# A minibinder against a C40 family peptidase from Pectinatus

The binder covered a surface of the Pectinatus C40 family peptidase that ran from a short helix, across several largely nonpolar strands, to a loop bearing a tryptophan. All structures and outcomes here came from computational prediction, and real binding may differ.

Target sequence: MQYDDLIGIPFKDGGRDKTGLDCWGLAKEIYYRKGIDLPEFNISAMATNRITDALTKNKPLWKKLNKPEEYALVVIKLVCGGWADHVGVCIDNNKFIHAYRRTGVVIDRLPKWQSHIAGFYVPGWLR

Starting binder, 88 residues: NKFEKALKRDGPGIRRVFKMINFARSFEPLAKEDPAFRKGFEKLFRGLSRETLEVLKEIFEEAIRKNPENAWVVEVALEILEKVLKEQ

Structure prediction before any mutation:
């Protein structure tokens, strides 16, 4: 399987390596394998002006899709009625891989999560 | 400095605010159509001390001034932060 080496890595908030991944860390790894650098969200203690630059620097332009496809991000609301705060990466039209707090890195099914899905997105900045 | 003091006081909450800003900036069309993002900012700000909110206000104001054309999410966050400050 394409992502066998990632399955079972534990969830770790801010995690970016084999000892633990969070949801964005997993997406970054998968996109890195495709040759695409996704932006980093971690904030370190630093001078105020570096933080202010980070808050408004150019952002990647994501394109919303009507349906899932391989490599698309699935954007998820972990809590119904809450805000979208989680992502996974689609493997096909029916499955996605994500680093989920309760399970670590697993393959999961899109229909199971349908009521939590806020949308599907792909990189749009290639134009 | 003031931001270091804020991190010692309210570090986890500050990190959640910045994560929410970055997430909303990455998926700005979703953030524009879903009122839950505004409610989320309000919830996070209400969990922070007044001193921390004042530090974040300065940071947001400077960020908007530096690059106003990429500042929509930060402007929304600032609007809500100011609402929370008035209520304290």

Binder helix 1 and the loop after it reached from target I51 and L55 to the strands around W62, V75 and V87. Helix 3 lay beside target W83, and helix 4 followed the target's helix. Each mutant was made from, and compared with, the best design so far, called the parent.

## Helices 1 and 2 against the target's strands and loops

M20->A changed a helix 1 methionine that rested against target W83. The calculation disfavored it. Alanine made no lasting contact with the target, probably because it was too short to reach the indole ring.

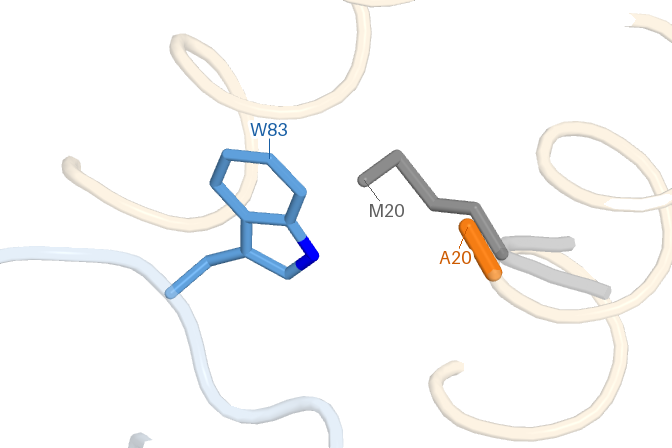
M20->A beside target W83, with the old side chain in gray, the new one in orange and the target in blue. Only one of the repeated predictions is pictured each time, with dashes for its possible hydrogen bonds; the text counts only contacts that most of the models share.

S26->L replaced a helix 1 serine that only grazed target W62. This mutant was favored and became the parent. Leucine settled among target W24, F41, P60 and W62, suggesting that this aromatic patch suited a larger, nonpolar side chain.

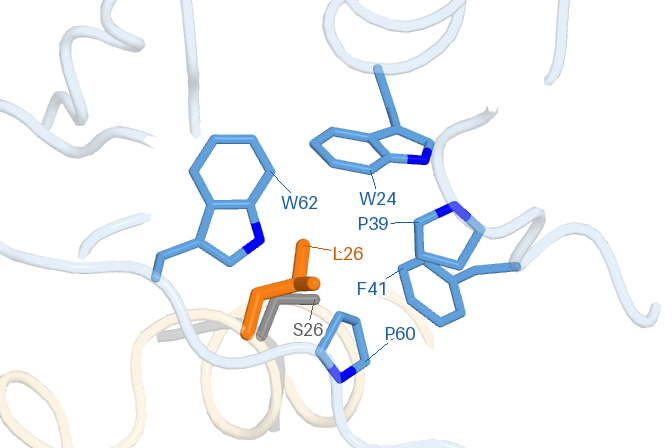
S26->L with target W24, F41, P60 and W62.

L30->A shortened a helix 2 leucine that lay on target A118. It was disfavored. Alanine just brushed target Y121 and no longer reached A118, although that lost contact alone may not explain the result.

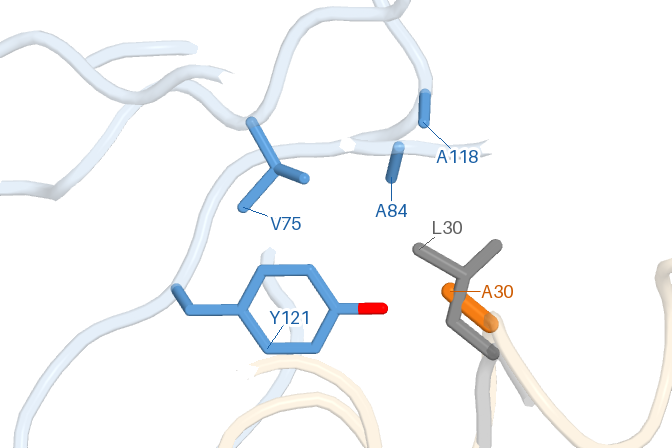
L30->A with target V75, A118 and Y121.

F23->D put an acid in place of the helix 1 ring that contacted target D85, H86 and V87. The calculation disfavored the change. Aspartate kept only target D85, so it probably suffered both from lost packing and from sitting beside a like charge.

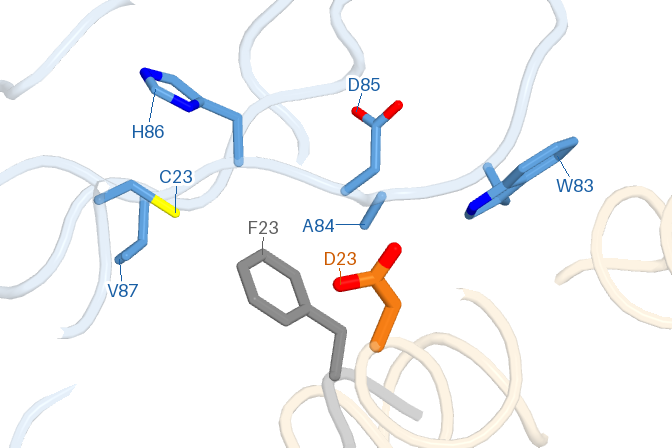
F23->D with target A84, D85, H86 and V87.

N22->H altered a helix 1 asparagine that leaned on target F41 and hydrogen-bonded to its backbone. The calculation had no clear preference, and the parent stayed. Histidine touched target W24, P39 and F41 without the hydrogen bond, perhaps an even trade.

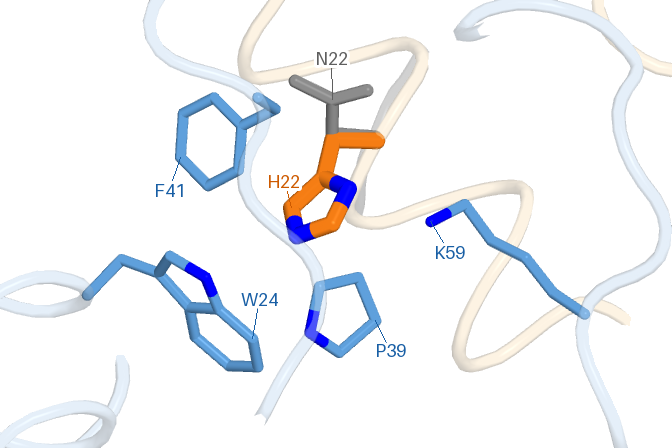
N22->H with target W24, P39 and F41.

F3->Y/L26->R/A63->V combined three changes. Binder F3 had touched target I51, L26 had occupied the aromatic patch, and A63 in helix 4 had met target T52 and L55, with a backbone hydrogen bond to T56. The mutant was strongly disfavored. Tyrosine and valine kept the old packing, though the hydrogen bond went, while arginine retained only target W24. A charge in the nonpolar patch was a plausible cause, but none of these changes was tested alone.

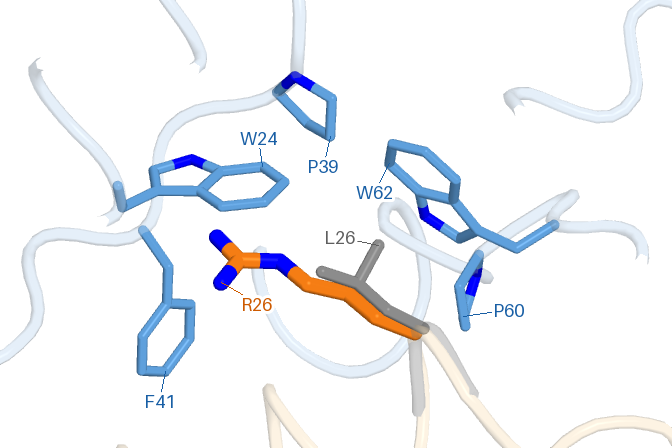
L26->R with target W24, F41, P60 and W62.

## Around target W83, I43 and A118

A36->G removed a helix 3 methyl group that touched target W83. It was neither favored nor disfavored, and was not kept. Glycine hardly reached target G82 and W83, and binder F37 also left W83, which suggested that these contacts contributed little.

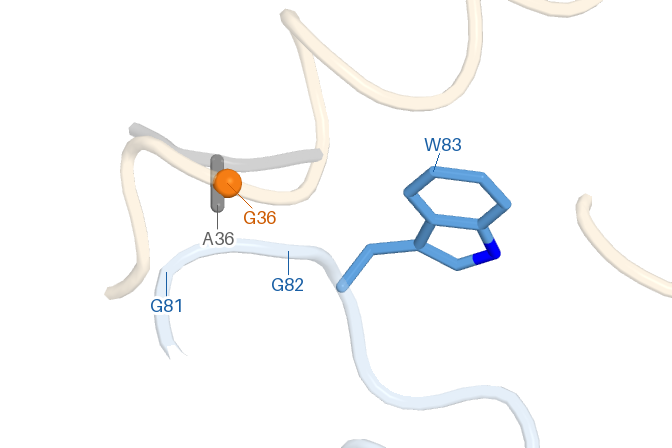
A36->G with target G81, G82 and W83.

R15->K exchanged a helix 1 arginine that had only a glancing contact with target D13. The calculation was indifferent, so arginine stayed. Lysine lay against target I43, and its similar charge and flexibility may have made the two interchangeable.

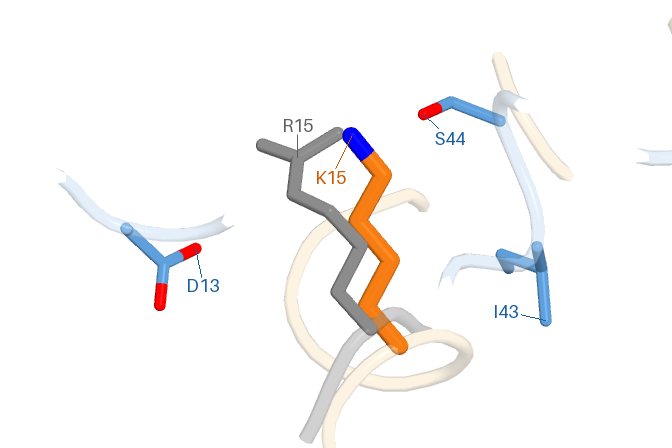
R15->K with target D13, I43 and S44.

L30->K introduced a charge where leucine met target A118. The mutant came out level with the parent and was set aside. Lysine found no stable partner and the salt bridges to target K59 and K77 disappeared, while binder F3 and L7 gained contact with target I43. Those gains may have compensated, but the contacts did not clearly explain why lysine was tolerated and alanine was not.

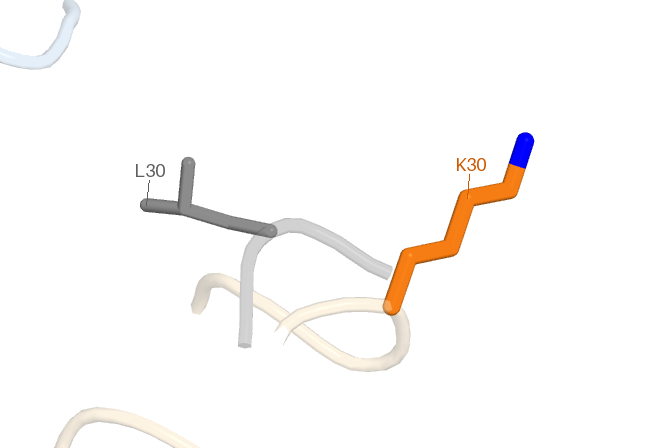
L30->K, with the old binder laid onto the new pose and no target residue near enough to draw.

## The strand patch, the target helix and W83

F27->E changed the loop residue after helix 1, whose ring lay among target W62, L73, V75 and Y121. The calculation strongly disfavored it. The binder could no longer be placed reliably, so no new contacts could be read. The likely problem was the cost of burying a carboxylate among nonpolar side chains.

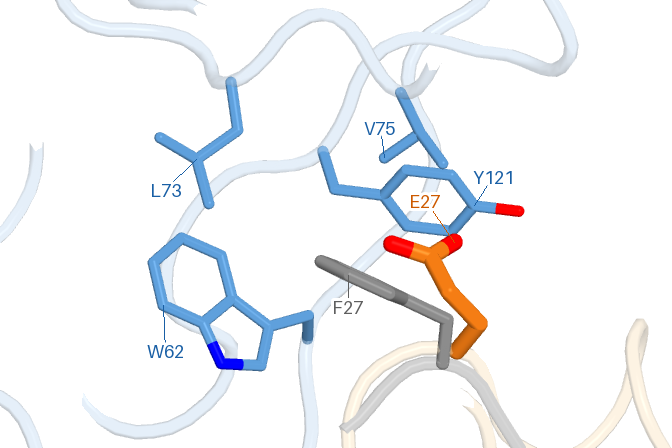
F27->E laid onto the parent's pose, with target W62, L73, V75 and Y121.

F18->W enlarged a helix 1 ring that covered target I43, I51 and L55. Neither version was favored, and phenylalanine remained. Tryptophan covered the same residues, so this aliphatic surface apparently accepted either ring.

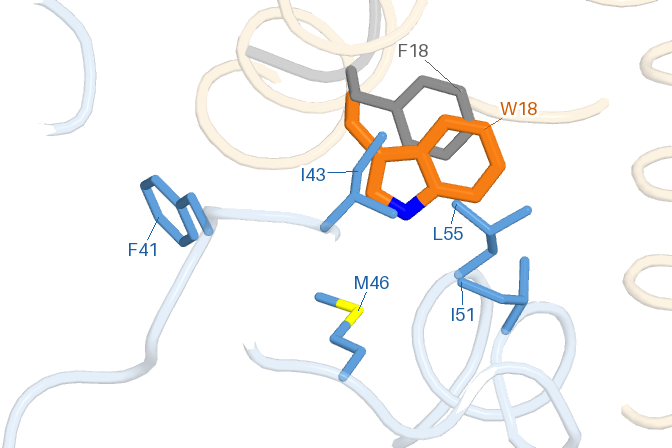
F18->W with target I43, I51 and L55.

N67->G removed a side chain that rested on target T56 from the loop after helix 4. It made little difference to the calculation and was not carried forward. Glycine scarcely touched target T56, while binder F3 picked up target I43. The asparagine appeared dispensable.

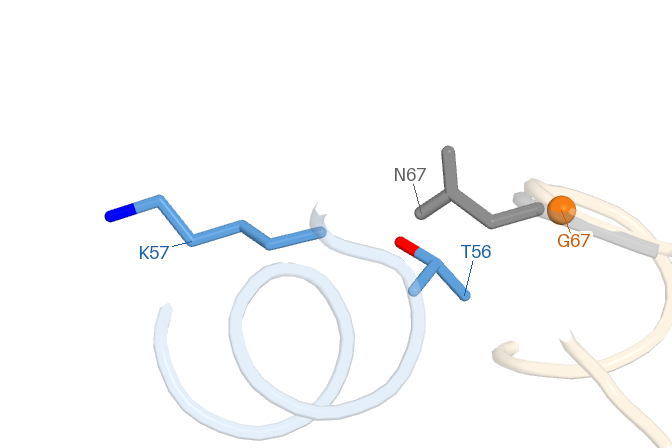
N67->G with target T56 and K57.

M20->H placed a ring where methionine met target W83. The calculation favored this mutant, making it the new parent. Histidine stayed against target W83, although binder F37 lost its contact there and binder N70 lost a hydrogen bond to target T56. Ring-to-ring packing may have suited the indole better than a flexible chain did, while alanine had offered it no steady contact.

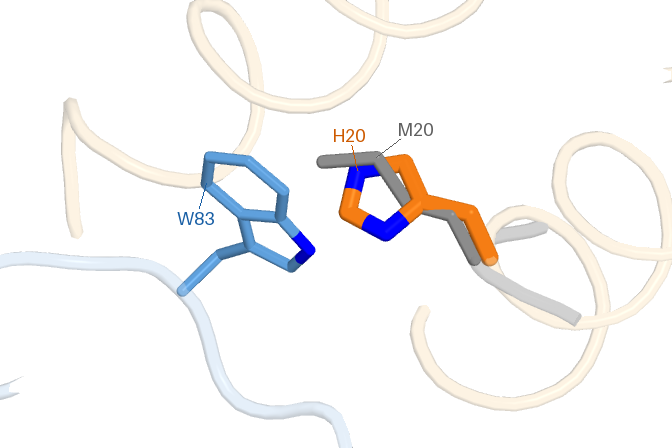
M20->H beside target W83.

F23->E/F27->I/L30->Y changed a run of binder residues: F23 on target F41, D85, H86 and V87, F27 on target L73, V75 and Y121, and L30 on target A118. The combination was heavily disfavored. No trustworthy arrangement of the complex emerged. Losing both phenylalanines was a likely cause, but the three effects could not be separated.

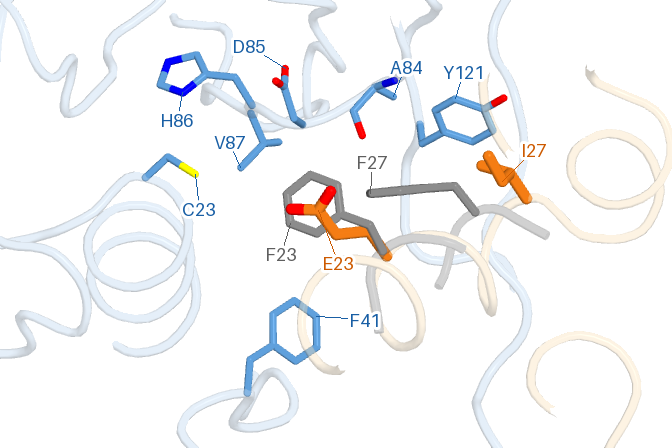
F23->E/F27->I laid onto the parent's pose, with target F41, D85, H86, V87 and Y121.

L7->A/L30->V/G40->E spanned three helices. Binder L7 had skimmed target I43, L30 had rested on target A118, and G40 had only just reached target W83. The mutant was favored, and all three changes passed into the parent. Alanine had no persistent contact, valine met target V75 and Y121, and glutamate lay along target W83. Binder K19 also formed a salt bridge with target D13, while approaching the like charge of R101. The new packing may have helped, but no single change could be credited.

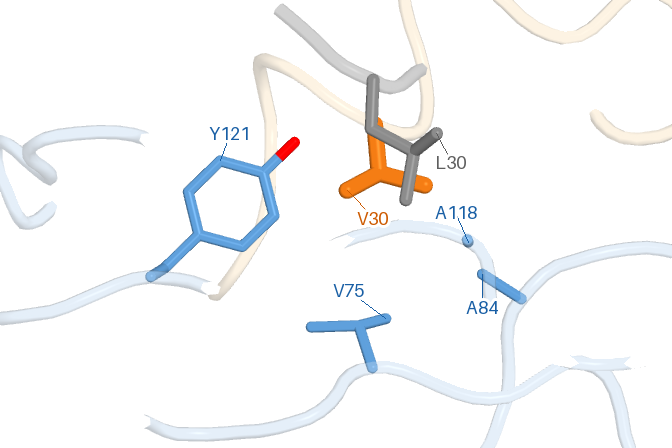
L30->V with target V75, A118 and Y121.

## The end of helix 1 and its adjoining loop

L26->I swapped in an isomer where leucine touched target W24 and F41 and made a backbone hydrogen bond to W62. It was disfavored by the calculation. Isoleucine kept all these contacts, so they did not explain the outcome. Branching close to the backbone may have fitted this helix end less well.

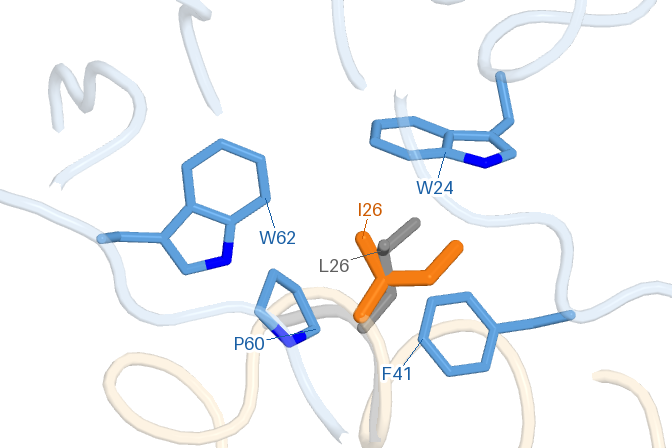
L26->I with target W24, F41 and W62.

R25->K replaced an arginine that lay against target F41, L55 and K57 and hydrogen-bonded to the backbone of A54, L55 and K57. The calculation strongly disfavored the swap. Lysine still touched target F41 and L55 but bonded only to L55, and binder N70 lost its hold on target N58 and K59. Arginine's broad guanidinium group could probably engage backbone carbonyls that a single amine could not span.

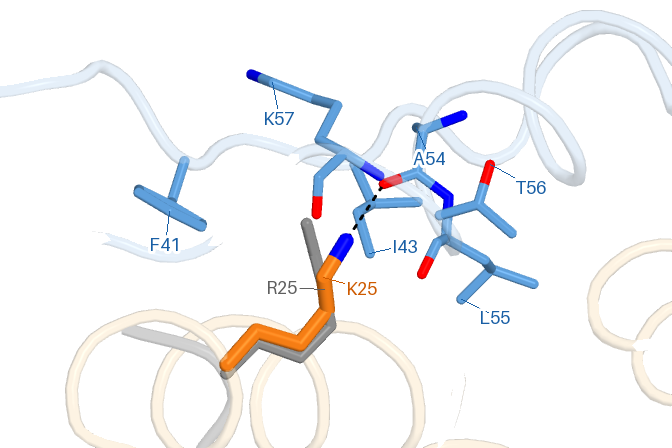
R25->K with target F41, A54, L55 and K57.

F23->L put an aliphatic side chain where the ring contacted target V75, A84, D85, H86 and V87. This was disfavored by a wide margin. Leucine reached only target F41 and D85. Like aspartate, it lost target H86 and V87, suggesting that the site needed the ring's length and flat shape as well as its nonpolar character.

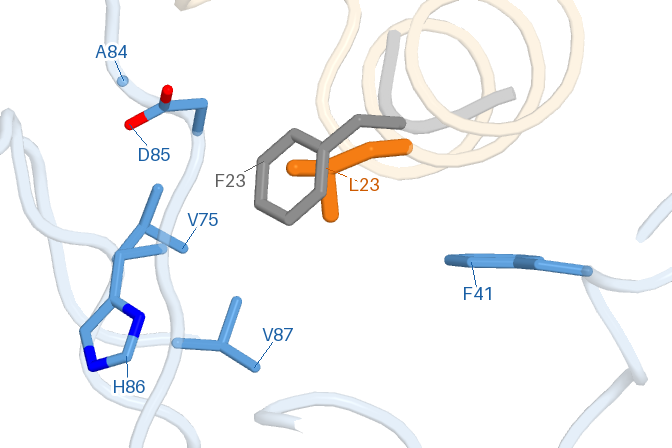
F23->L with target F41, V75, D85, H86 and V87.

F27->Y added a hydroxyl to the ring seated among target W24, W62, L73, V75 and V87. The mutant was strongly disfavored. Tyrosine touched only target V75 and Y121, and binder F23 lost target V75. The pocket probably had neither room nor a partner for a polar tip, in keeping with the glutamate result.

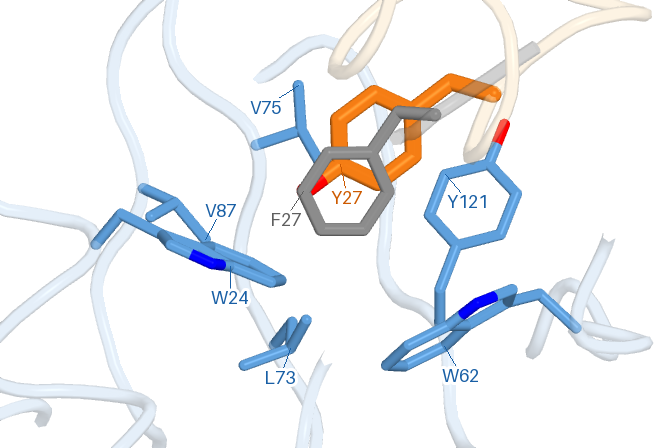
F27->Y with target W24, W62, L73, V75, V87 and Y121.

## The whole interface

The best design carried L7->A/M20->H/S26->L/L30->V/G40->E. The calculation strongly favored it over the starting binder and modelled its interface with confidence.

Final binder: NKFEKAAKRDGPGIRRVFKHINFARLFEPVAKEDPAFRKEFEKLFRGLSRETLEVLKEIFEEAIRKNPENAWVVEVALEILEKVLKEQ

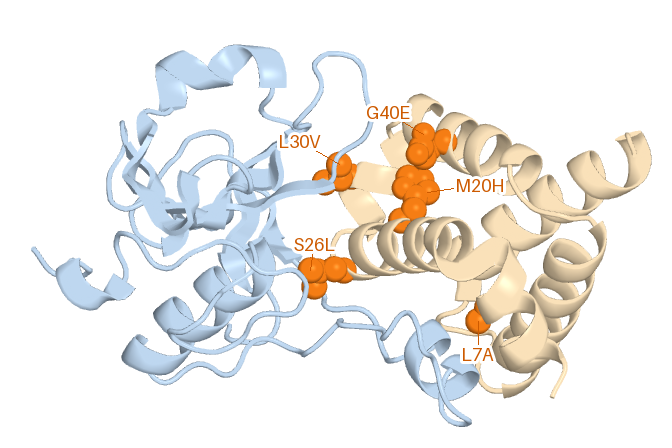
The final complex, with the target in pale blue, the binder in pale orange and the side chains that differ from the start as orange spheres.

The predictions favored a binder anchored by the end of helix 1 and the next loop. They preferred phenylalanine at 23 against target H86 and V87, arginine at 25 bonded to the target backbone around L55, leucine at 26 against target W24 and F41, and phenylalanine at 27 on the nonpolar strands. Beside this core, histidine at 20 was preferred against target W83. Alanine at 7, valine at 30 and glutamate at 40 were favored as a set, while binder positions 15, 18, 22, 36 and 67 each tolerated the one alternative tried.

The changes to avoid, according to the predictions, were charged or polar groups at binder position 27, loss of the ring at 23, and alanine at 20 or 30. Even conservative swaps in the core were disfavored: leucine at 23, lysine at 25, isoleucine at 26 and tyrosine at 27. There the target appeared to want a particular side-chain shape as well as suitable chemistry.